# Side-chain choices for a minibinder against a Campylobacter AAC(3) family N-acetyltransferase

A lone tryptophan sits in a loop of the binding site on this AAC(3) family N-acetyltransferase from Campylobacter. It shares the site with several arginines, polar loops and a partly hydrophobic helix. The binder is a 65-residue miniprotein.

Target sequence: MNLVDSFDLATGDFVVLTGNFNRYILEQIRKNKNYDLNTLINDIIQKIGTNGTLMFQTFSWDFCHNLGYDIKNTKSRTGALGNLALKRDDFKRTRHPIYSFAVWGKYQNDLVNLDNKSSFGVASPFEFMHKMNAKMIIVNLDLDNSFTFVHYAEEINKICYRYEKKFTGFYIDEFGQKSMRTYYMFVRNLEQNIITNLAPLHDLFIKFKVMSIKNSGKDEIKIIKLKNAYEIIEDDILSNKARSLHKTSI

Starting binder sequence: MDKEFLEFLRKNYGEEFLKDLADDQFGNHNGDDLFIDEDFDPDNYEYEEYVDDEDELRFTRRRKK

A model of the two together, with the target as the first chain:
């Protein structure tokens, strides 16, 4: 059974994909020693069609560590498929040096032209995903390790357990032009021992049918509609002090 | 046999591919913890790959000296 068949894809879908694909890729290579890693990406593109949009989370931390950023050459730290997508001529990368995405399809140019300075806020790709009610697909990861969209809701609602942290560093754009740039990230308050904890949010997403979970063999697939997810997250922030989103560690 | 499969992967898909898969296993795709101190930076670690009893590619890691 093809993993992509479990994604419930339809023509025109706006898809955000992240995950741990190790088990699946290994299984495919064992079945066919010439397995083309692009098969997953091509299957998705074919199902959503030319009116669809596909995004991979391609986050990287070099800019945070004063190592600079090169939009063409800095590798993603959030998935082998994202790095594969970045090597393709039909994908382009969004601009933020920390929270970037590899993008294909109808809204590619709209997304790559966004120039948000803050990681998750207004005019970010996360806001775009919210407006489009994007279908987020998570393979073999829990929400704590995959669901960065929650930080858009936190930033927009100005929650008190995070703050805006500044990063300045070298940036090489898609034309090879070098500049010094300043970007921001809405980060958790480590002095208050804040830890992201989305296990309660997972339960809410199931309860309100915002998230579905499927199995394709040994692979677990979560599917979440992001505008609907935002409403649950916002209600928790406004009515439950964001207790479903964070905890204080000892 | 497991060593032969790992050599096949290395030879035909490359070392960068194996590192990308290690990032899949150890990475926090939310990224919330990875920017603040060196313990969260994957570049501070050495990775060794193996195939477990269920034929899944797995990694162990050790901090670089």
């Amino acid at each position: 059974m093809n993993l992509v068949d479990s994604f419930d894809l339809a023509t025109g879908d706006f898809v955000v994909l992240t995950g741990n694909f190790n088990r699946y890729i290994l299984e495919q290579i064992r079945k066919n020693k010439n397995y083309d890693l692009n098969t997953l990406i091509n299957d998705i593109i074919q199902k959503i069609g030319t009116n669809g949009t596909l995004m991979f989370q391609t986050f990287s931390w070099d800019f945070c560590h004063n190592l600079g950023y090169d939009i063409k050459n800095t590798k993603s730290r959030t998935g082998a498929l994202g790095n594969l997508a970045l090597k393709r001529d039909d994908f382009k990368r969004t601009r933020h040096p920390i929270y970037s995405f590899a993008v294909w399809g109808k809204y590619q140019n709209d997304l790559v032209n966004l120039d948000n300075k803050s990681s998750f806020g207004v005019a970010s790709p996360f806001e775009f995903m919210h407006k489009m009610n994007a279908k987020m697909i998570i393979v073999n990861l829990d929400l704590d390790n995959s669901f960065t969209f929650v930080h858009y809701a936190e930033e927009i609602n100005k929650i008190c357990y995070r703050y805006e942290k500044k990063f300045t560093g070298f940036y090489i754009d898609e034309f090879g032009q070098k500049s010094m740039r300043t970007y921001y990230m809405f980060v958790r308050n480590l002095e208050q021992n804040i830890i992201t904890n989305l296990a309660p949010l997972h339960d809410l997403f199931i309860k309100f049918k915002v998230m579905s979970i499927k199995n394709s063999g040994k692979d677990e697939i979560k599917i979440i509609k992001l505008k609907n997810a935002y409403e649950i997250i916002e209600d928790d922030i406004l009515s439950n002090k964001a207790r479903s989103l964070h905890k204080t560690s000892i | 046999m497991d060593k032969e499969f790992l050599e096949f992967l290395r030879k035909n898909y490359g070392e960068e591919f194996l590192k990308d898969l290690a990032d899949d296993q150890f990475g926090n795709h939310n990224g919330d913890d990875l920017f603040i101190d060196e313990d969260f930076d994957p570049d501070n670690y050495e990775y060794e790959e193996y195939v477990d009893d269920e034929d899944e590619l797995r990694f162990t890691r050790r901090r670089k000296k």

At the start, the binder's first helix lies against target L26 and I29, its second helix meets target N22 and A80, and a long loop reaches target N145 and R188. All structures and outcomes here come from computational prediction and assessment of the interface, not from measurement.

Design 1. D20→N and E56→D are made together. Binder D20, in the second helix, forms a salt bridge with target K75, touches A80 and hydrogen-bonds to N83, while binder E56, in the second strand, rests against target R23. No effect on affinity is expected, and neither mutation is kept. Both new side chains only graze the target, suggesting that the original contacts are dispensable.

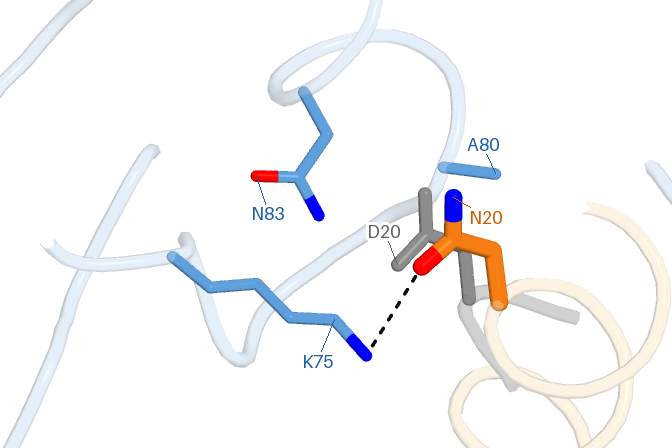
D20→N beside target K75, A80 and N83, with the old side chain gray, the new one orange and target residues blue. Here and below, any dashes link polar atoms that lie close in one sampled model; some don't hold up in repeat predictions, and the text doesn't count them.

Design 2. D33→R and D55→S replace a loop aspartate paired with target R188 and a strand aspartate paired with target R30. The mutations are predicted to spare affinity and are not kept. Neither new residue holds a steady contact, but the binder shifts and its E16 pairs with target K87. This rearrangement may mask the cost of the lost salt bridges.

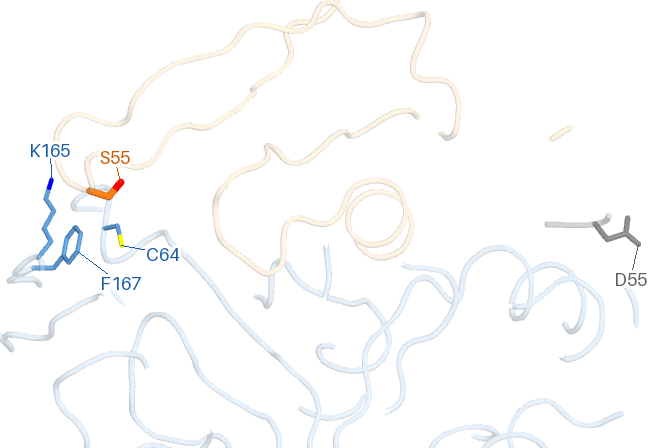
D55→S, with the old binder laid onto the new pose and target C64, K165 and F167 drawn.

Design 3. D20→P replaces the helical aspartate that contacts target K75, A80 and N83. The predicted binding outlook is negative, and the mutation is dropped. The binder can no longer be placed reliably. Since asparagine is tolerated here, the likely cause is proline itself, which lacks the backbone NH that a helix uses for hydrogen bonding.

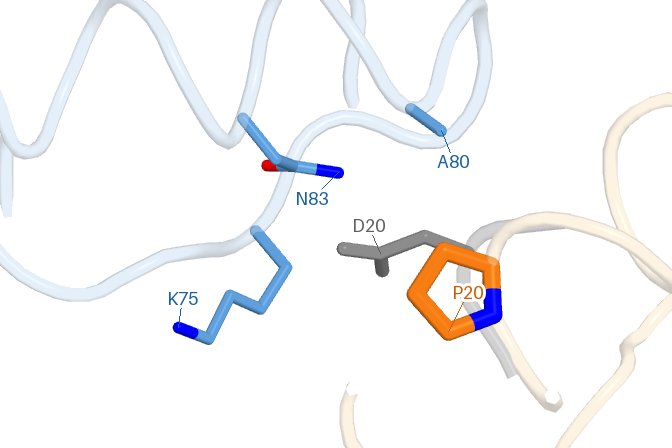
D20→P with target K75, A80 and N83.

Design 4. D24→T accompanies E56→F. Binder D24, in the second helix, touches target N20 and G79 and hydrogen-bonds to the A80 backbone; binder E56 touches target R23. Placed in the best design so far, the pair leaves predicted binding where it was and is not kept. Threonine preserves the hydrogen bond and phenylalanine still meets R23, so each seems an adequate substitute.

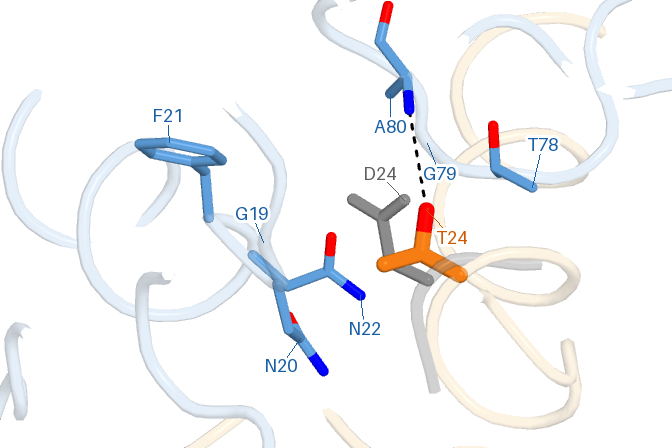
D24→T with target residues including N20, G79 and A80.

Design 5. D24→I puts a hydrocarbon in place of the side chain bonded to target A80. The model estimates no change in binding, so aspartate stays. Isoleucine loses that bond but lies against target G19, N20 and N22, perhaps compensating through nonpolar contact.

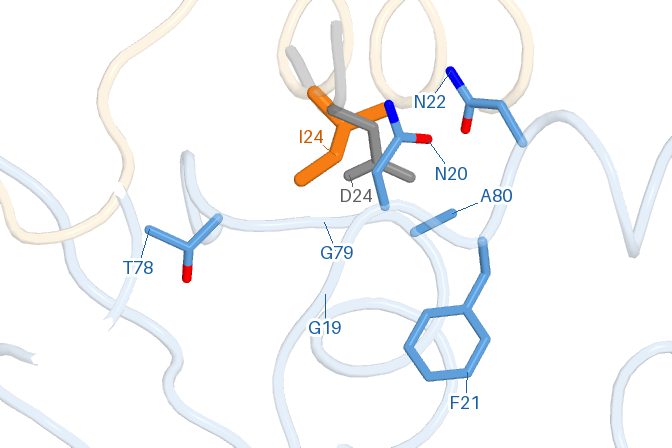
D24→I with target residues including G19, N20, N22 and A80.

Design 6. L21→Y alters a second-helix leucine that touches target N22 and hydrogen-bonds to it through the backbone. If tested, this design is expected to come out behind the best design so far, and leucine stays. No dependable bound arrangement emerges. The ring may be too bulky, though there are no contacts to confirm this.

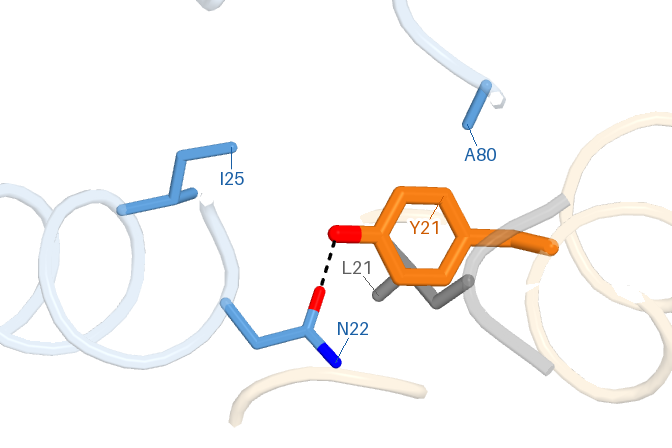
L21→Y with target N22, I25 and A80.

Design 7. D41→Y changes a loop residue that only brushes target H65. The predicted effect on affinity is beneficial, and this becomes the best design so far. Tyrosine settles against target W61, H65 and L67 and hydrogen-bonds to D62. Its ring probably covers surface that aspartate leaves open, and its hydroxyl suits an acidic neighbor better than another negative charge does.

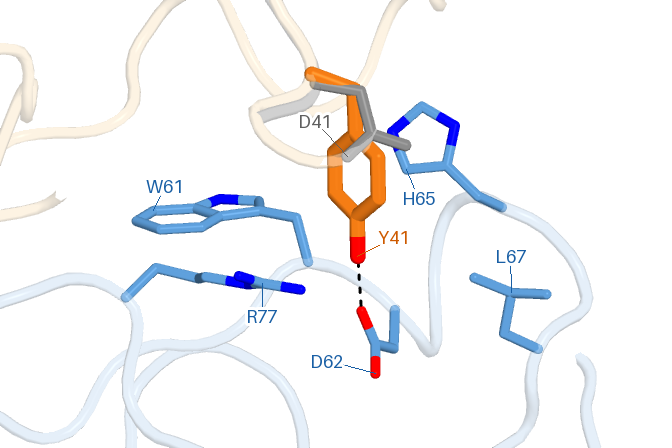
D41→Y with target W61, D62, H65, L67 and R77.

Design 8. L34→F enlarges a loop residue that leans on target W61 and makes a backbone hydrogen bond to H65. The mutation is predicted to leave affinity intact and is not kept. Phenylalanine makes the same two contacts, so its extra bulk apparently adds little.

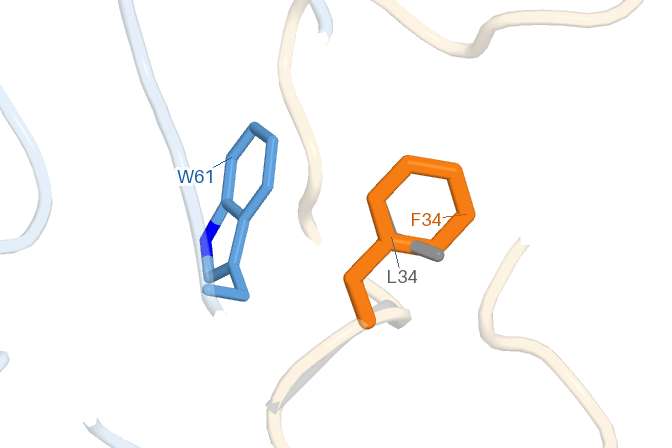
L34→F beside target W61.

Design 9. L34→S puts a small polar residue in place of the same leucine on target W61. The predicted binding outlook is positive, and the mutation is carried forward with D41→Y. Serine gives up leucine's contacts and hydrogen-bonds to target R188. This position seems to gain more from a polar partner than from covering the tryptophan, although contacts elsewhere also shift.

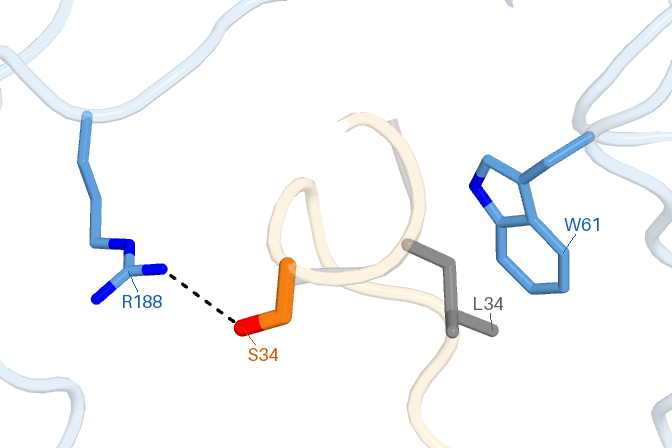
L34→S with target W61 and R188.

Design 10. Q25→A trims a second-helix glutamine that scarcely reaches target N20 and N22. In the best design so far, it leaves modelled binding unchanged and is not kept. Alanine is equally peripheral, suggesting that the longer side chain contributes little.

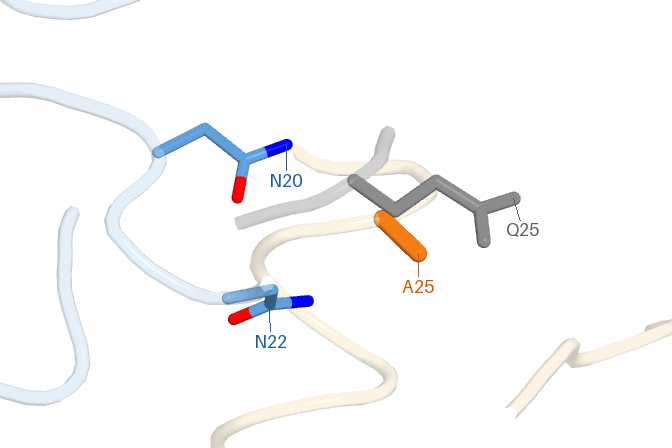
Q25→A with target N20 and N22.

Design 11. D55→W replaces an aspartate that holds target R30 through both a salt bridge and a backbone hydrogen bond. The model estimates that binding does not change, so aspartate stays. Tryptophan retains only the backbone bond, which suggests that this salt bridge matters little.

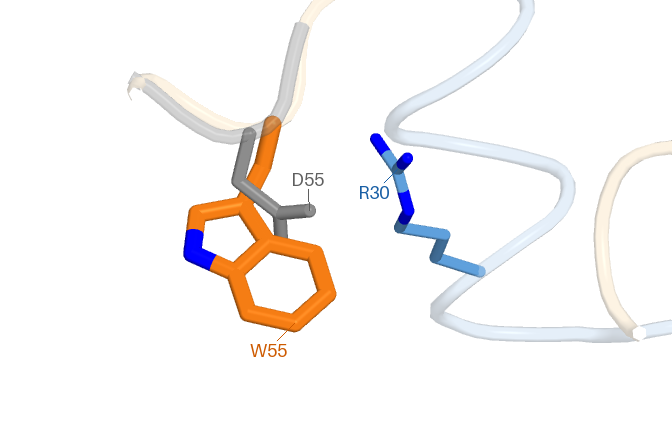
D55→W beside target R30.

Design 12. F35→V shrinks a loop residue that now rests on target W61, with its backbone bonded to H65. If tested, it is expected to come out level with the best design so far, and it is not kept. Valine preserves both contacts, so a smaller hydrophobic group appears sufficient.

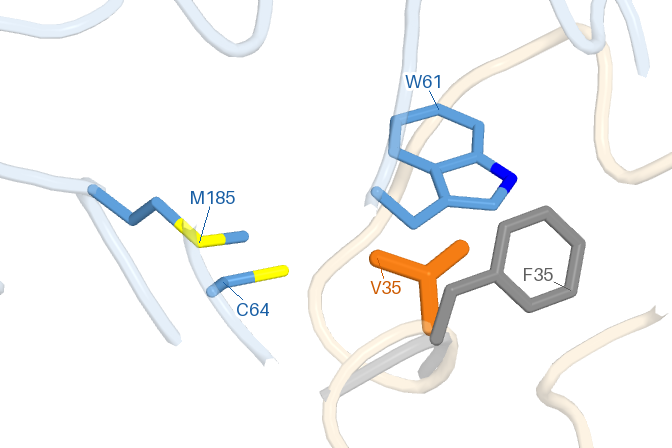
F35→V with target W61, C64 and M185.

Design 13. V51→F alters a first-strand residue with no lasting target contact. The computed effect on affinity is beneficial, and the mutation is carried forward. Phenylalanine only skims target R30, binder D55 loses its salt bridge to that arginine, and binder D24 gains a hydrogen bond to the target G79 backbone. These contacts do not clearly explain the gain.

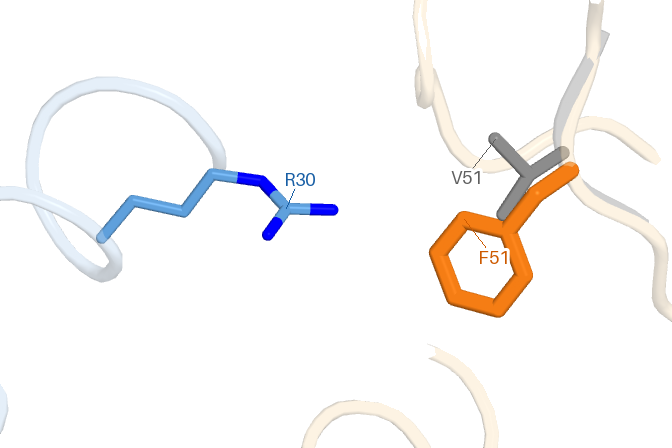
V51→F beside target R30.

Design 14. D33→Q neutralizes a loop aspartate that lies against target M185, V187 and R188, bonding to both the backbone and the charged group of R188. The mutation is predicted to compromise affinity and is dropped. Glutamine keeps the backbone bond but loses the salt bridge and the M185 contact. Charge pairing probably matters in this pose; design 2 tolerates its loss, but with a second mutation and a shifted binder.

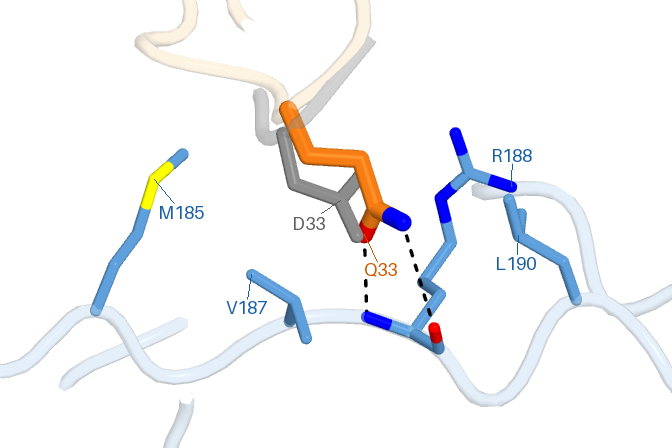
D33→Q with target M185, V187, R188 and L190.

Design 15. N28→Y and N30→L change two loop asparagines. Binder N28 grazes target T78, D144 and N145, while binder N30 lies along target D144, N145 and S146 and hydrogen-bonds to H151. The predicted binding outlook is positive, and both mutations are kept. Leucine loses the H151 bond, retains backbone bonds to target N145 and T148, and adds contact with F147 and T196. Tyrosine touches the target only lightly. Added hydrophobic contact is a plausible cause, but neither mutation is tested alone.

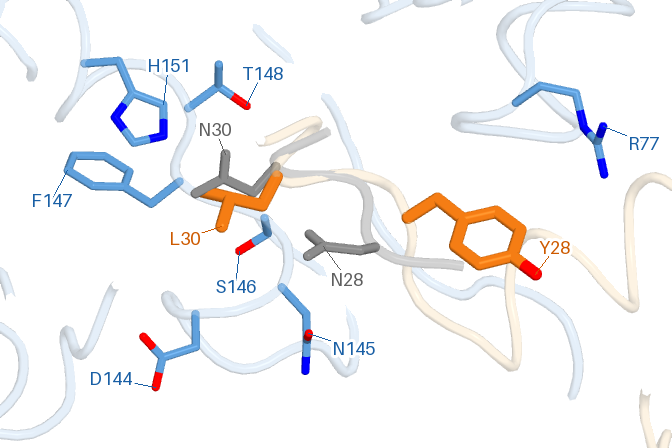
N30→L and N28→Y with target residues including R77, N145, F147 and H151.

Design 15 is the best overall, combining N28→Y, N30→L, L34→S, D41→Y and V51→F. Its interface is modelled with confidence, and its predicted binding is far better than that of the start.

Final binder sequence: MDKEFLEFLRKNYGEEFLKDLADDQFGYHLGDDSFIDEDFYPDNYEYEEYFDDEDELRFTRRRKK

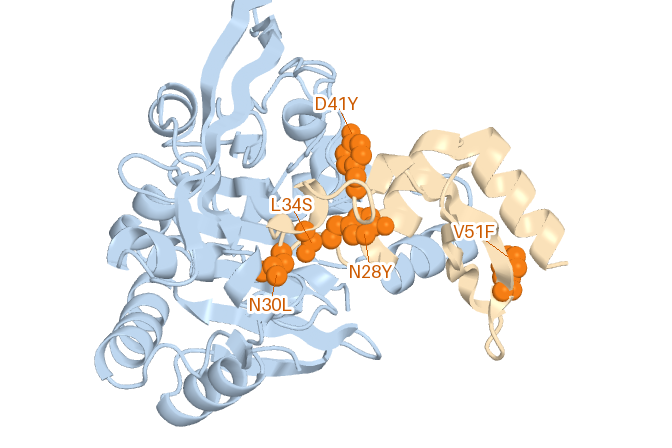
The whole final complex, with the target pale blue, the binder pale orange and side chains that differ from the start as orange spheres.

The predictions favor a binder loop with mixed chemistry: tyrosine at 41 against target W61, H65 and L67, serine at 34 and aspartate at 33 facing target R188, and a hydrophobic residue at 35 on target W61. They also favor leucine at 30 together with tyrosine at 28 and, for unclear reasons, phenylalanine at 51.

Several unvaried positions also carry the modelled interface. Binder F5, F8, L9, Y13 and F17 cover the hydrophobic patch around target I29, binder H29 makes a network of hydrogen bonds, and binder D32 pairs with target R162. Binder positions 24, 25, 55 and 56 tolerate the substitutions tried. The predictions argue against proline at 20, tyrosine at 21 and exchanging the charge at 33 for a neutral amide.